The target is the cyclophilin-like domain-containing protein of Entomomonas moraniae.

Target sequence: MNNSEVRVRFTFNGKQAIAVLNDNPTTRSMLAQLPITLPFEDYSRTEKITYFPNKLSKQDAPAGHAASAGDITCYGPWGNLAIFYKSFPYSNGLIYMGKFESGFEELSRQGNKFDVTIELME

Starting minibinder sequence: NNNFFSEEEEERLREIENEVADALESMKEGEDIEENAEIIKEILPEMNLKELKRLLRIIAMYYDAAVAEGADPEAIAEIEELVIEALSLIEELQ

Predicted starting complex, target first:
């Protein structure tokens, strides 16, 4: 079971959310850049997105993913991080990275722009 | 680099993205397909490269969703045309 192996904390506006990540080339490329503080923004009232200094890897990624609210993903063509706060049907190029286990609702309620510090837990 | 947009420009882009998403949702539901496609067709040529790339992702996501949900063939075809148009405009600007 992979969901208990790597936890990442997202801290924003005095609040936090905890995510559990799968182990794949995409998640490894994100973890290699932590800890980091990045500006997040709302995208199409569906996602909170940000860009790491180095594009996230799409090596060996499946063709796509059908996102659920709380999913942490990468849109392969952009190499970004995209957190879905609404479910969306299958999308080509979308790479599943993991999902939040706590605090997601508060993250989803953040405004159009906010800063997040992301760091590996234990 | 998103830091180049003024606050007014960022708000305008967000409003446009939301209008495009709303039009695409209506098309996927089979509502006013041609009218909603026309709204987007009039928006795309006015966008710069960064804006086009952001809109293209929205359009592509709705194309995939329309196919996955078995939307009206006319809606799928119209959304596909919008994807192609956005790609063509991006190529012209690069």
């Amino acid at each position: 079971m992979n969901n208990s192996e790597v936890r990442v904390r997202f801290t924003f506006n005095g609040k936090q959310a905890i995510a559990v990540l799968n182990d794949n080339p995409t998640t490894r490329s994100m973890l290699a850049q932590l800890p980091i503080t990045l500006p997040f923004e709302d995208y199409s009232r569906t996602e909170k997105i940000t860009y790491f200094p180095n594009k996230l890897s799409k090596q060996d990624a499946p063709a796509g993913h059908a996102a659920s609210a709380g999913d942490i993903t990468c849109y392969g063509p952009w190499g970004n991080l995209a957190i879905f706060y609404k479910s969306f049907p299958y999308s080509n190029g979308l790479i599943y990275m993991g999902k939040f286990e706590s605090g997601f609702e508060e993250l989803s309620r953040q405004g159009n722009k906010f800063d997040v510090t992301i760091e590996l837990m234990e | 680099n998103n830091n180049f947009f003024s606050e007014e420009e960022e708000e305008r882009l967000r409003e446009i993205e939301n209008e495009v998403a709303d039009a695409l949702e209506s098309m996927k539901e089979g509502e006013d397909i041609e009218e909603n496609a026309e709204i987007i067709k009039e928006i795309l040529p006015e966008m710069n490269l960064k804006e086009l790339k952001r809109l293209l992702r929205i359009i592509a996501m709705y194309y995939d969703a329309a196919v996955a949900e078995g939307a009206d063939p006319e809606a799928i075809a119209e959304i596909e045309e919008l994807v192609i148009e956005a790609l063509s405009l991006i190529e012209e600007l690069q």

Nothing here was measured in the laboratory; all structures and effects on binding are computed predictions.

## Trial 1: E10Y, R14N and Y62I

In the binder's first helix, E10 formed a salt bridge with target K113, and R14 rested against target N112. In its third helix, Y62 touched target F88. With E10Y, R14N and Y62I together, the design ranked far lower than the start. No reliable binding arrangement emerged, and the effect of losing the charge pair could not be separated from the other changes.

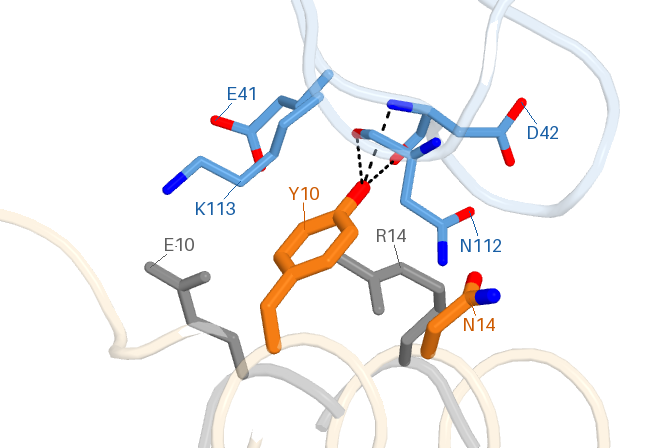
E10Y and R14N, with old side chains in gray, new ones in orange, and target E41, D42, N112 and K113 in blue. Each close-up shows one of several predicted models, with close polar atoms joined by dashes; the description keeps to bonds found in a majority of the models.

## Trial 2: N18D

N18D put a carboxylate in place of a first-helix amide that lay against target R45. Predicted binding was weaker, and the new contacts were uncertain. An acid beside an arginine might seem attractive, but binder D22 already paired with that residue, so the neutral amide may have suited the spot better.

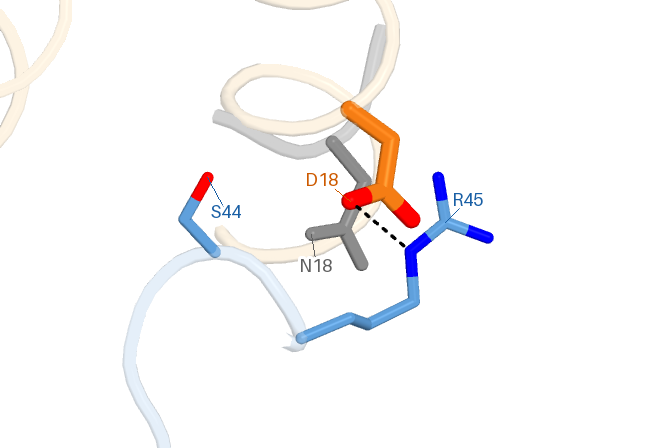
N18D beside target S44 and R45.

## Trial 3: E17H, N18D and R57I

N18D returned alongside E17H and R57I. Binder E17 only grazed target Y43, whereas R57, in the third helix, lay against target Y43, Y75 and W78 and formed a salt bridge with target E47. The variant ranked far lower and could not be placed with confidence. The drop exceeded that of N18D alone, suggesting a cost from at least one other change.

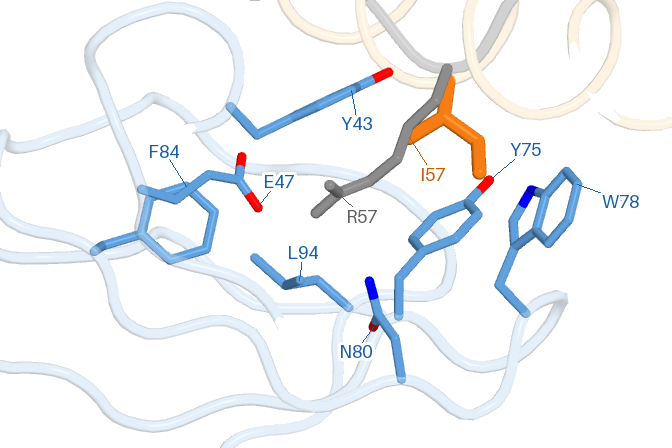
R57I among target Y43, E47, Y75 and W78.

## Trial 4: E17D

E17D kept the charge but shortened the first-helix side chain that brushed target Y43. This was predicted to destabilize the complex. No dependable structure resulted, and so faint an original contact explained little. Aspartate favors helices less than glutamate does, which may have contributed.

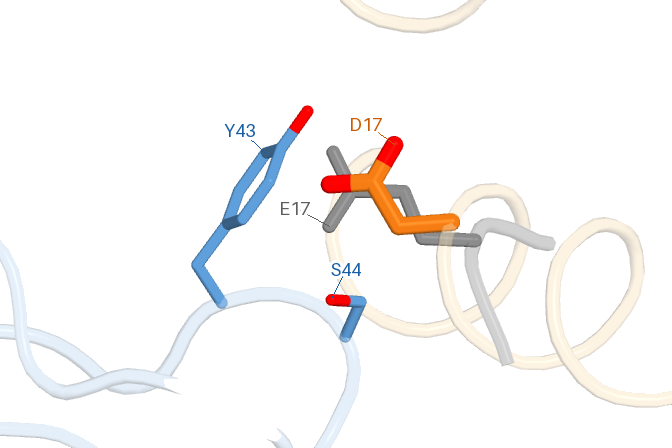
E17D near target Y43 and S44.

## Trial 5: R57I

R57I, now alone, replaced the arginine that met target Y43, Y75, W78 and E47. Predicted binding was much weaker, with no clear docking position. Arginine can lay its long chain and flat charged end against aromatic rings while pairing with an acid. A short, branched hydrocarbon probably could not fill both roles.

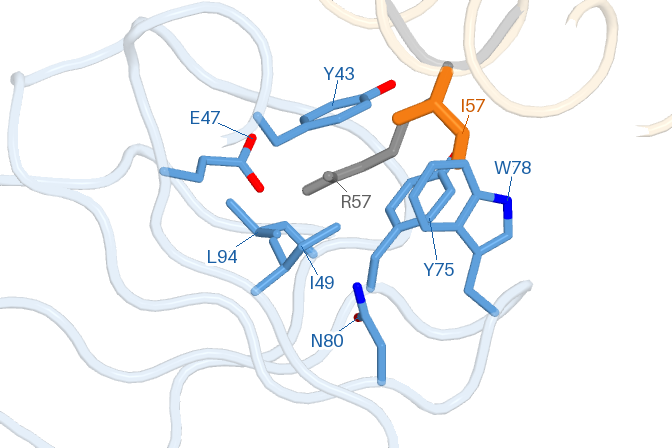
R57I laid onto the earlier design's pose, with target Y43, E47, Y75 and W78.

## Trial 6: D64M

Binder D64, in the third helix, hydrogen-bonded to both the backbone and the side chain of target loop residue N92. The D64M variant ranked far below the running best, and its contacts could not be established. Methionine cannot reproduce a carboxylate's hydrogen bonding, so the binder likely lost its hold on this loop.

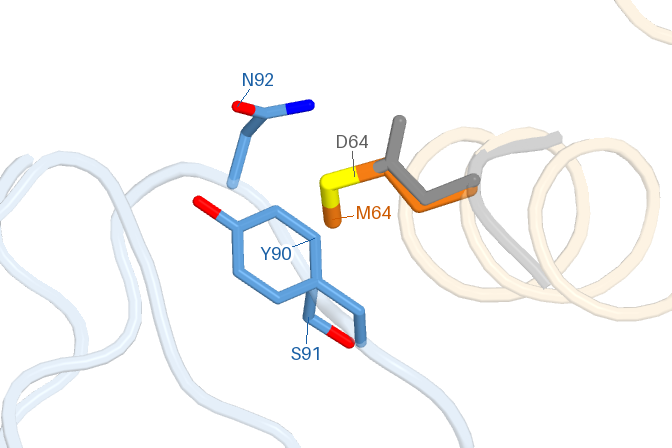
D64M laid onto the earlier design's pose, beside target Y90, S91 and N92.

## Trial 7: R57N

R57N put a small polar residue where arginine had reached target E47 and the neighboring aromatic rings. The change was predicted to destabilize the complex greatly, and the binder's placement was uncertain. Since asparagine and isoleucine both fell short, the site probably needed arginine's length and positive charge.

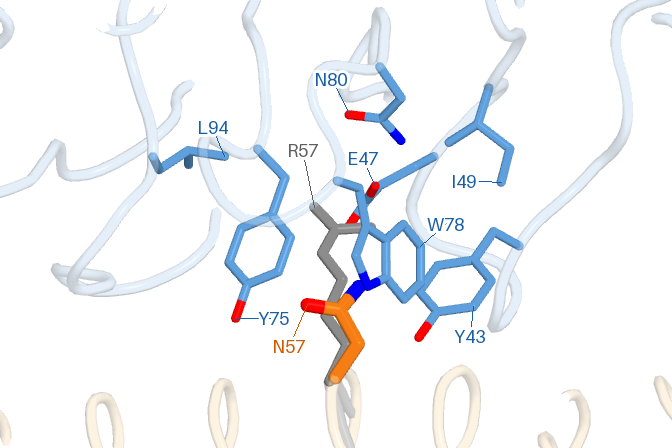
R57N laid onto the earlier design's pose, with target Y43, E47, Y75 and W78.

## Trial 8: E10K, R54K and Y62M

This trial combined E10K, R54K and Y62M. Binder R54, in the third helix, paired with target E41 and met target Y43 through packing and a backbone hydrogen bond. Binder E10 paired with target K113, and Y62 touched target F88. Predicted binding became far weaker, with no trustworthy geometry. E10K could have turned attraction into repulsion, although none of these changes was isolated.

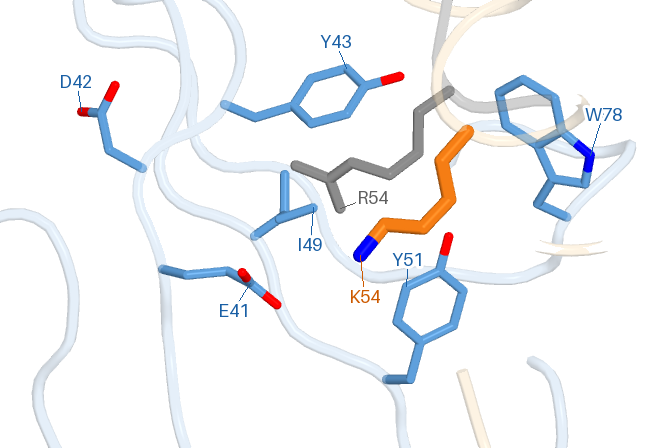
R54K near target E41, Y43 and W78.

## Trial 9: E17K, R57P and E69Y

E17K, R57P and E69Y altered, respectively, a light contact with target Y43, the arginine paired with target E47, and a third-helix contact with target P89. The design ranked much lower, and its interface was unresolved. Given the earlier results, losing R57 may have been enough, and proline could also have disrupted the helix.

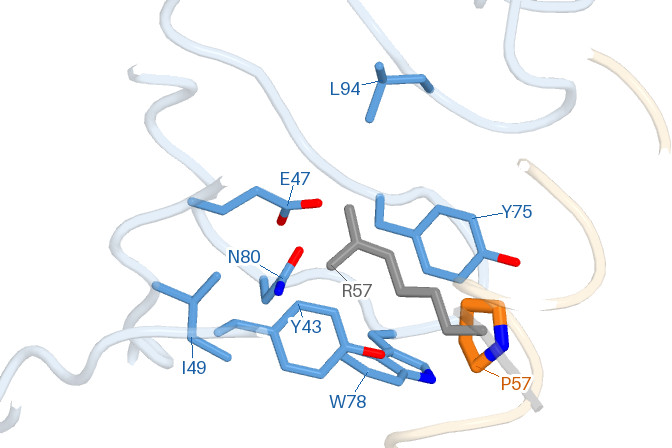
R57P laid onto the earlier design's pose, with target Y43, E47, Y75 and W78.

## Trial 10: N18S

N18S shortened the residue resting on target R45 while keeping it neutral and polar. Weaker predicted binding followed, without a reliable view of the contacts. As neither serine nor aspartate matched asparagine, both the reach and the neutrality of the amide may have mattered.

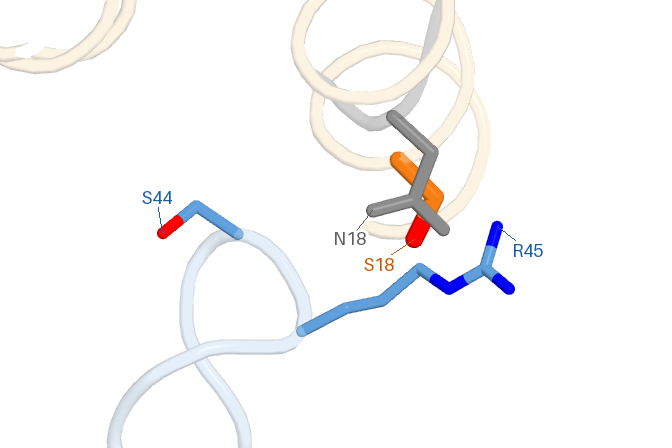
N18S beside target S44 and R45.

## Trial 11: K53M

K53M removed a charge from a third-helix residue that just skimmed target W78. The ranking was essentially unchanged. Methionine made equally marginal contact, apparently too distant to benefit from the ring. The starting design remained the running best.

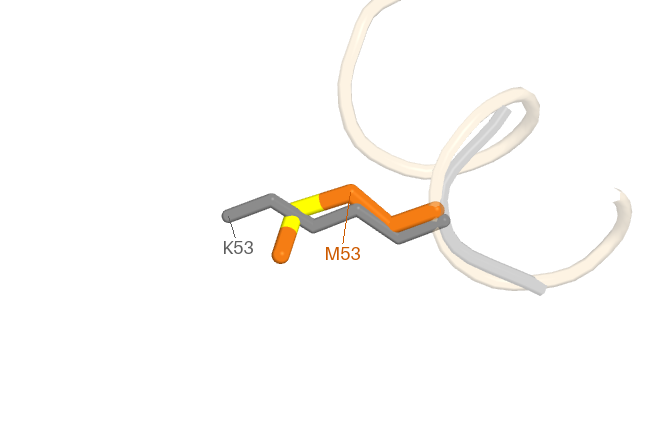
K53M, with no target residue close enough to be drawn.

## Trial 12: A21T

Binder A21, in the first helix, had no consistent contact with the target. A21T was predicted to stabilize the complex and was carried forward. The threonine formed a hydrogen bond with target loop residue S44, so the gain probably came from giving a nearby polar group a partner with little added bulk.

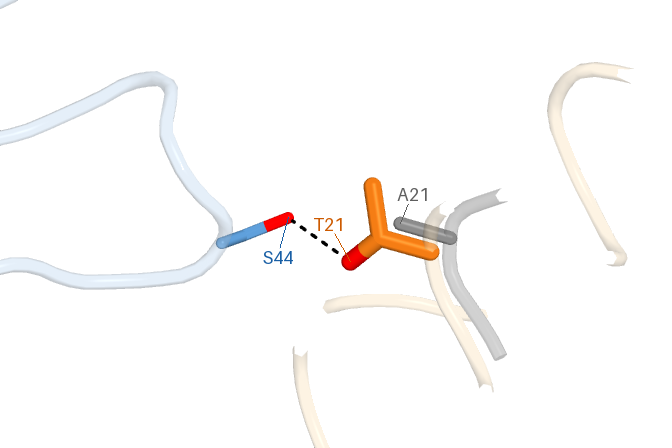
A21T beside target S44.

## Trial 13: D22S

D22S replaced the first-helix acid that formed a salt bridge with target R45. The variant ranked far below the new running best. Serine still hydrogen-bonded to the arginine, which suggested that a neutral polar contact could not stand in for the attraction between charges.

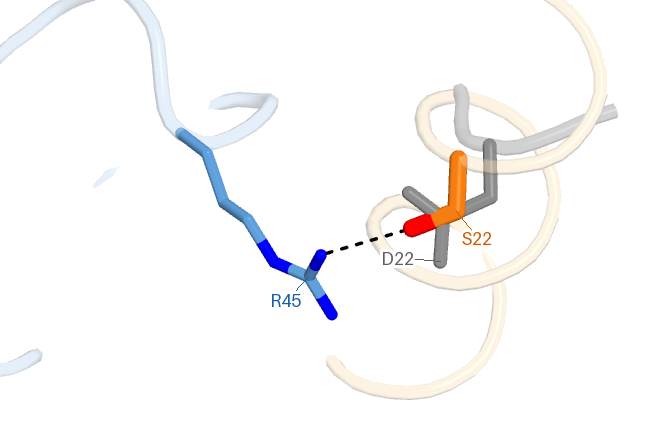
D22S beside target R45.

## Trial 14: I58L

In the third helix, binder I58 pressed against target Y43 and S44 and made a backbone hydrogen bond to that tyrosine. I58L gave stronger predicted binding and joined A21T in the running best. Leucine retained the hydrogen bond but not the packing, so the contacts did not explain the gain. Its greater preference for helices was one possible cause.

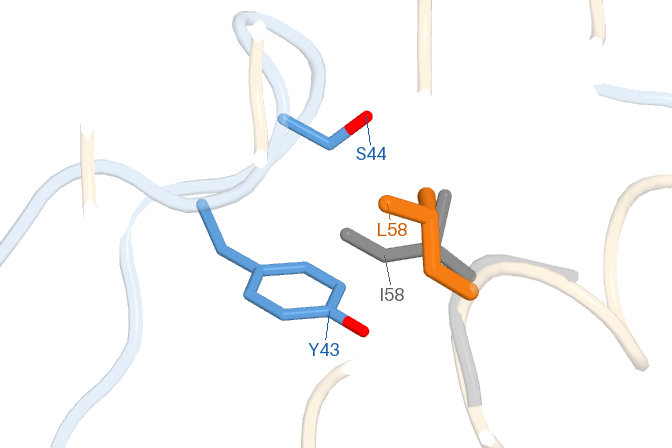
I58L next to target Y43 and S44.

## Trial 15: R54F

R54F put an aromatic ring where arginine paired with target E41 and lay against target Y43 and W78. Predicted binding was much weaker. Phenylalanine kept both aromatic contacts and the backbone hydrogen bond to target Y43, but the salt bridge disappeared, and binder E10 now sat near the like charge of target E41.

Binder T21 also lost its bond to target S44. Binder E17 gained one to that serine's backbone, and N18 traded packing for a hydrogen bond with target R45, but these did not compensate. The positive charge at position 54 was probably the important loss.

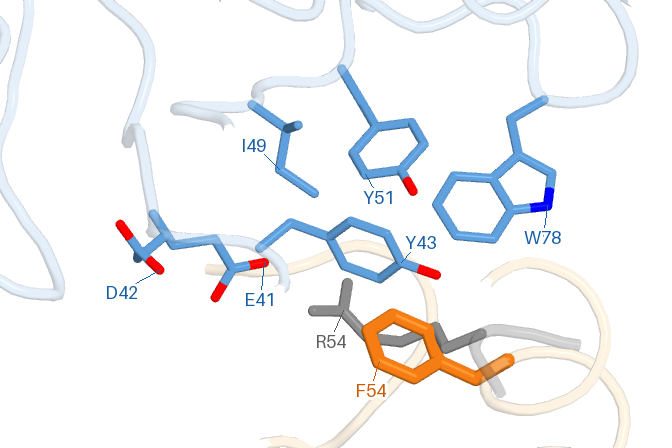
R54F among target E41, Y43 and W78.

## Trial 16: L13F, E17L and E25Q

L13F, E17L and E25Q all fell in the first helix. Binder L13 and E25 had no lasting target contacts, and E17 grazed target Y43. The combination ranked higher, and all three changes were kept.

Binder L17 settled against target Y43 and S44, while F13 and Q25 made no regular contact. Elsewhere, binder R14 gained a salt bridge with target E41, and R54 stopped packing against target Y43. Nonpolar contact between leucine and the tyrosine ring was a plausible source of the gain, but E17L was never tested alone.

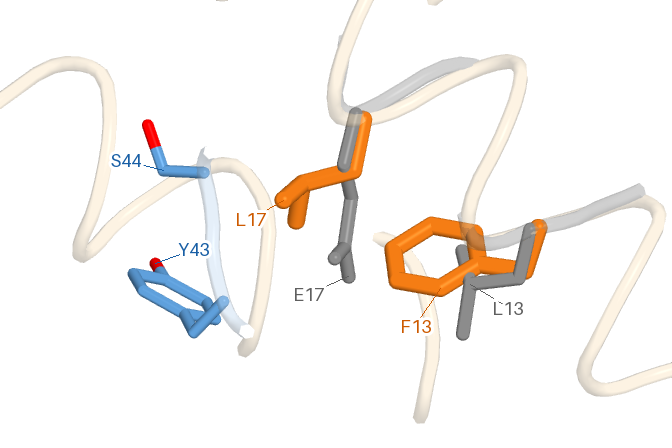
E17L and L13F, shown with target Y43 and S44.

## Trial 17: M61R

Binder M61, in the third helix, rested on target F88. M61R was predicted to destabilize the complex severely. Arginine still touched that ring, reached target T46 and formed a salt bridge with target E47, while binder R14 lost its bridge to target E41. The new charge may have been costly in a nonpolar spot, or competed with binder R57 for the same acid.

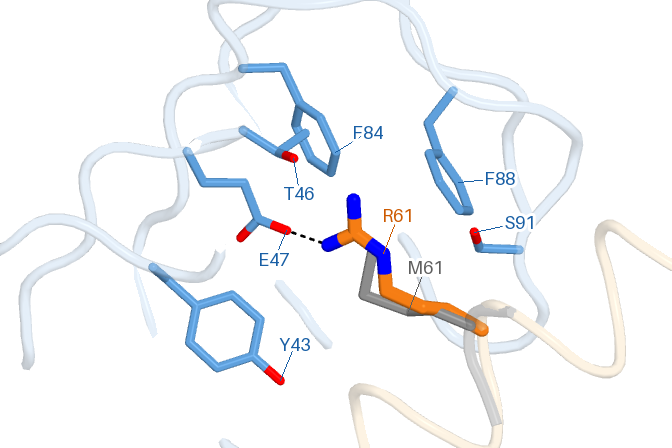
M61R among target T46, E47, F84 and F88.

## Trial 18: L17E, T21A and E85A

L17E and T21A restored starting residues where leucine had touched target Y43 and S44 and threonine had hydrogen-bonded to target S44. E85A changed a fourth-helix residue with no steady partner on the target. The design ranked lower than the running best.

Binder E17 still met target Y43, but A21 only brushed target S44, and R14 lost its bridge to target E41. Binder N18 gained a backbone hydrogen bond to target R45, and R54 regained its packing against target Y43. The result was consistent with useful roles for L17 and T21, without separating them from each other or from E85A.

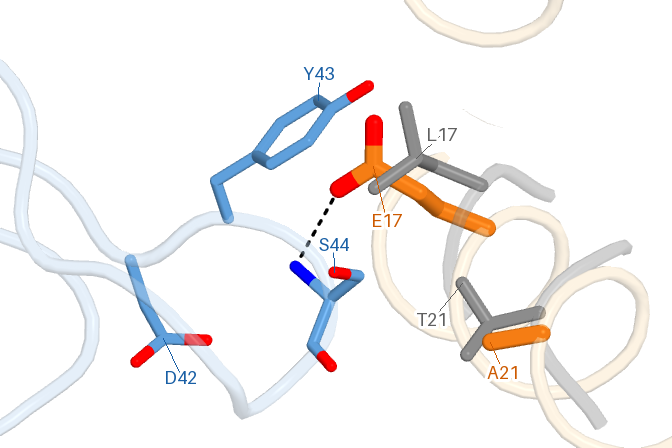
L17E and T21A near target D42, Y43 and S44.

## The final design

The best design came from trial 16 and carried L13F, E17L, A21T, E25Q and I58L. It ranked far higher than the start, and its interface was predicted with confidence.

Final sequence: NNNFFSEEEEERFREILNEVTDALQSMKEGEDIEENAEIIKEILPEMNLKELKRLLRLIAMYYDAAVAEGADPEAIAEIEELVIEALSLIEELQ

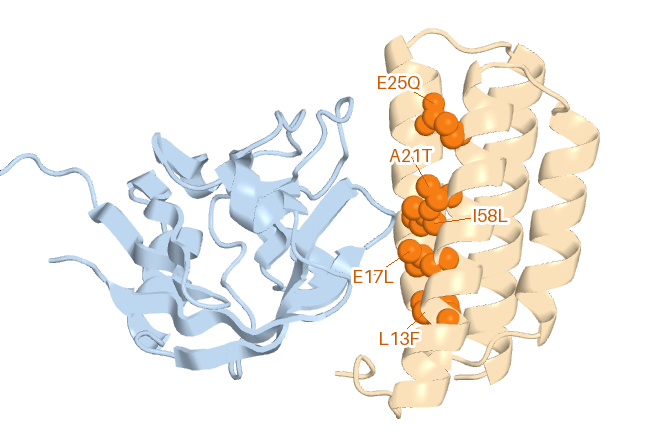
The final complex, with the target in pale blue, the binder in pale orange and side chains that differ from the start as orange spheres.

## What the predictions favor

The binder's first and third helices carried the interface. The predictions most clearly favored R57 against target E47 and its aromatic neighbors, R54 opposite target E41, D22 opposite target R45, D64 bonded to target N92, and nonpolar M61 on target F88. Around target Y43, S44 and R45, they favored an amide at binder position 18, threonine at 21, leucine at 58 and, less certainly, leucine at 17. Binder E10, R14, Y62, A65 and E69 added contacts whose individual worth went untested.

The predictions argued against removing the charges at binder positions 22, 54, 57 and 64, or adding charge at 18 or 61, even with an opposite charge nearby. They favored keeping the established charge pairs and adjusting the small polar and nonpolar side chains around target Y43 and S44.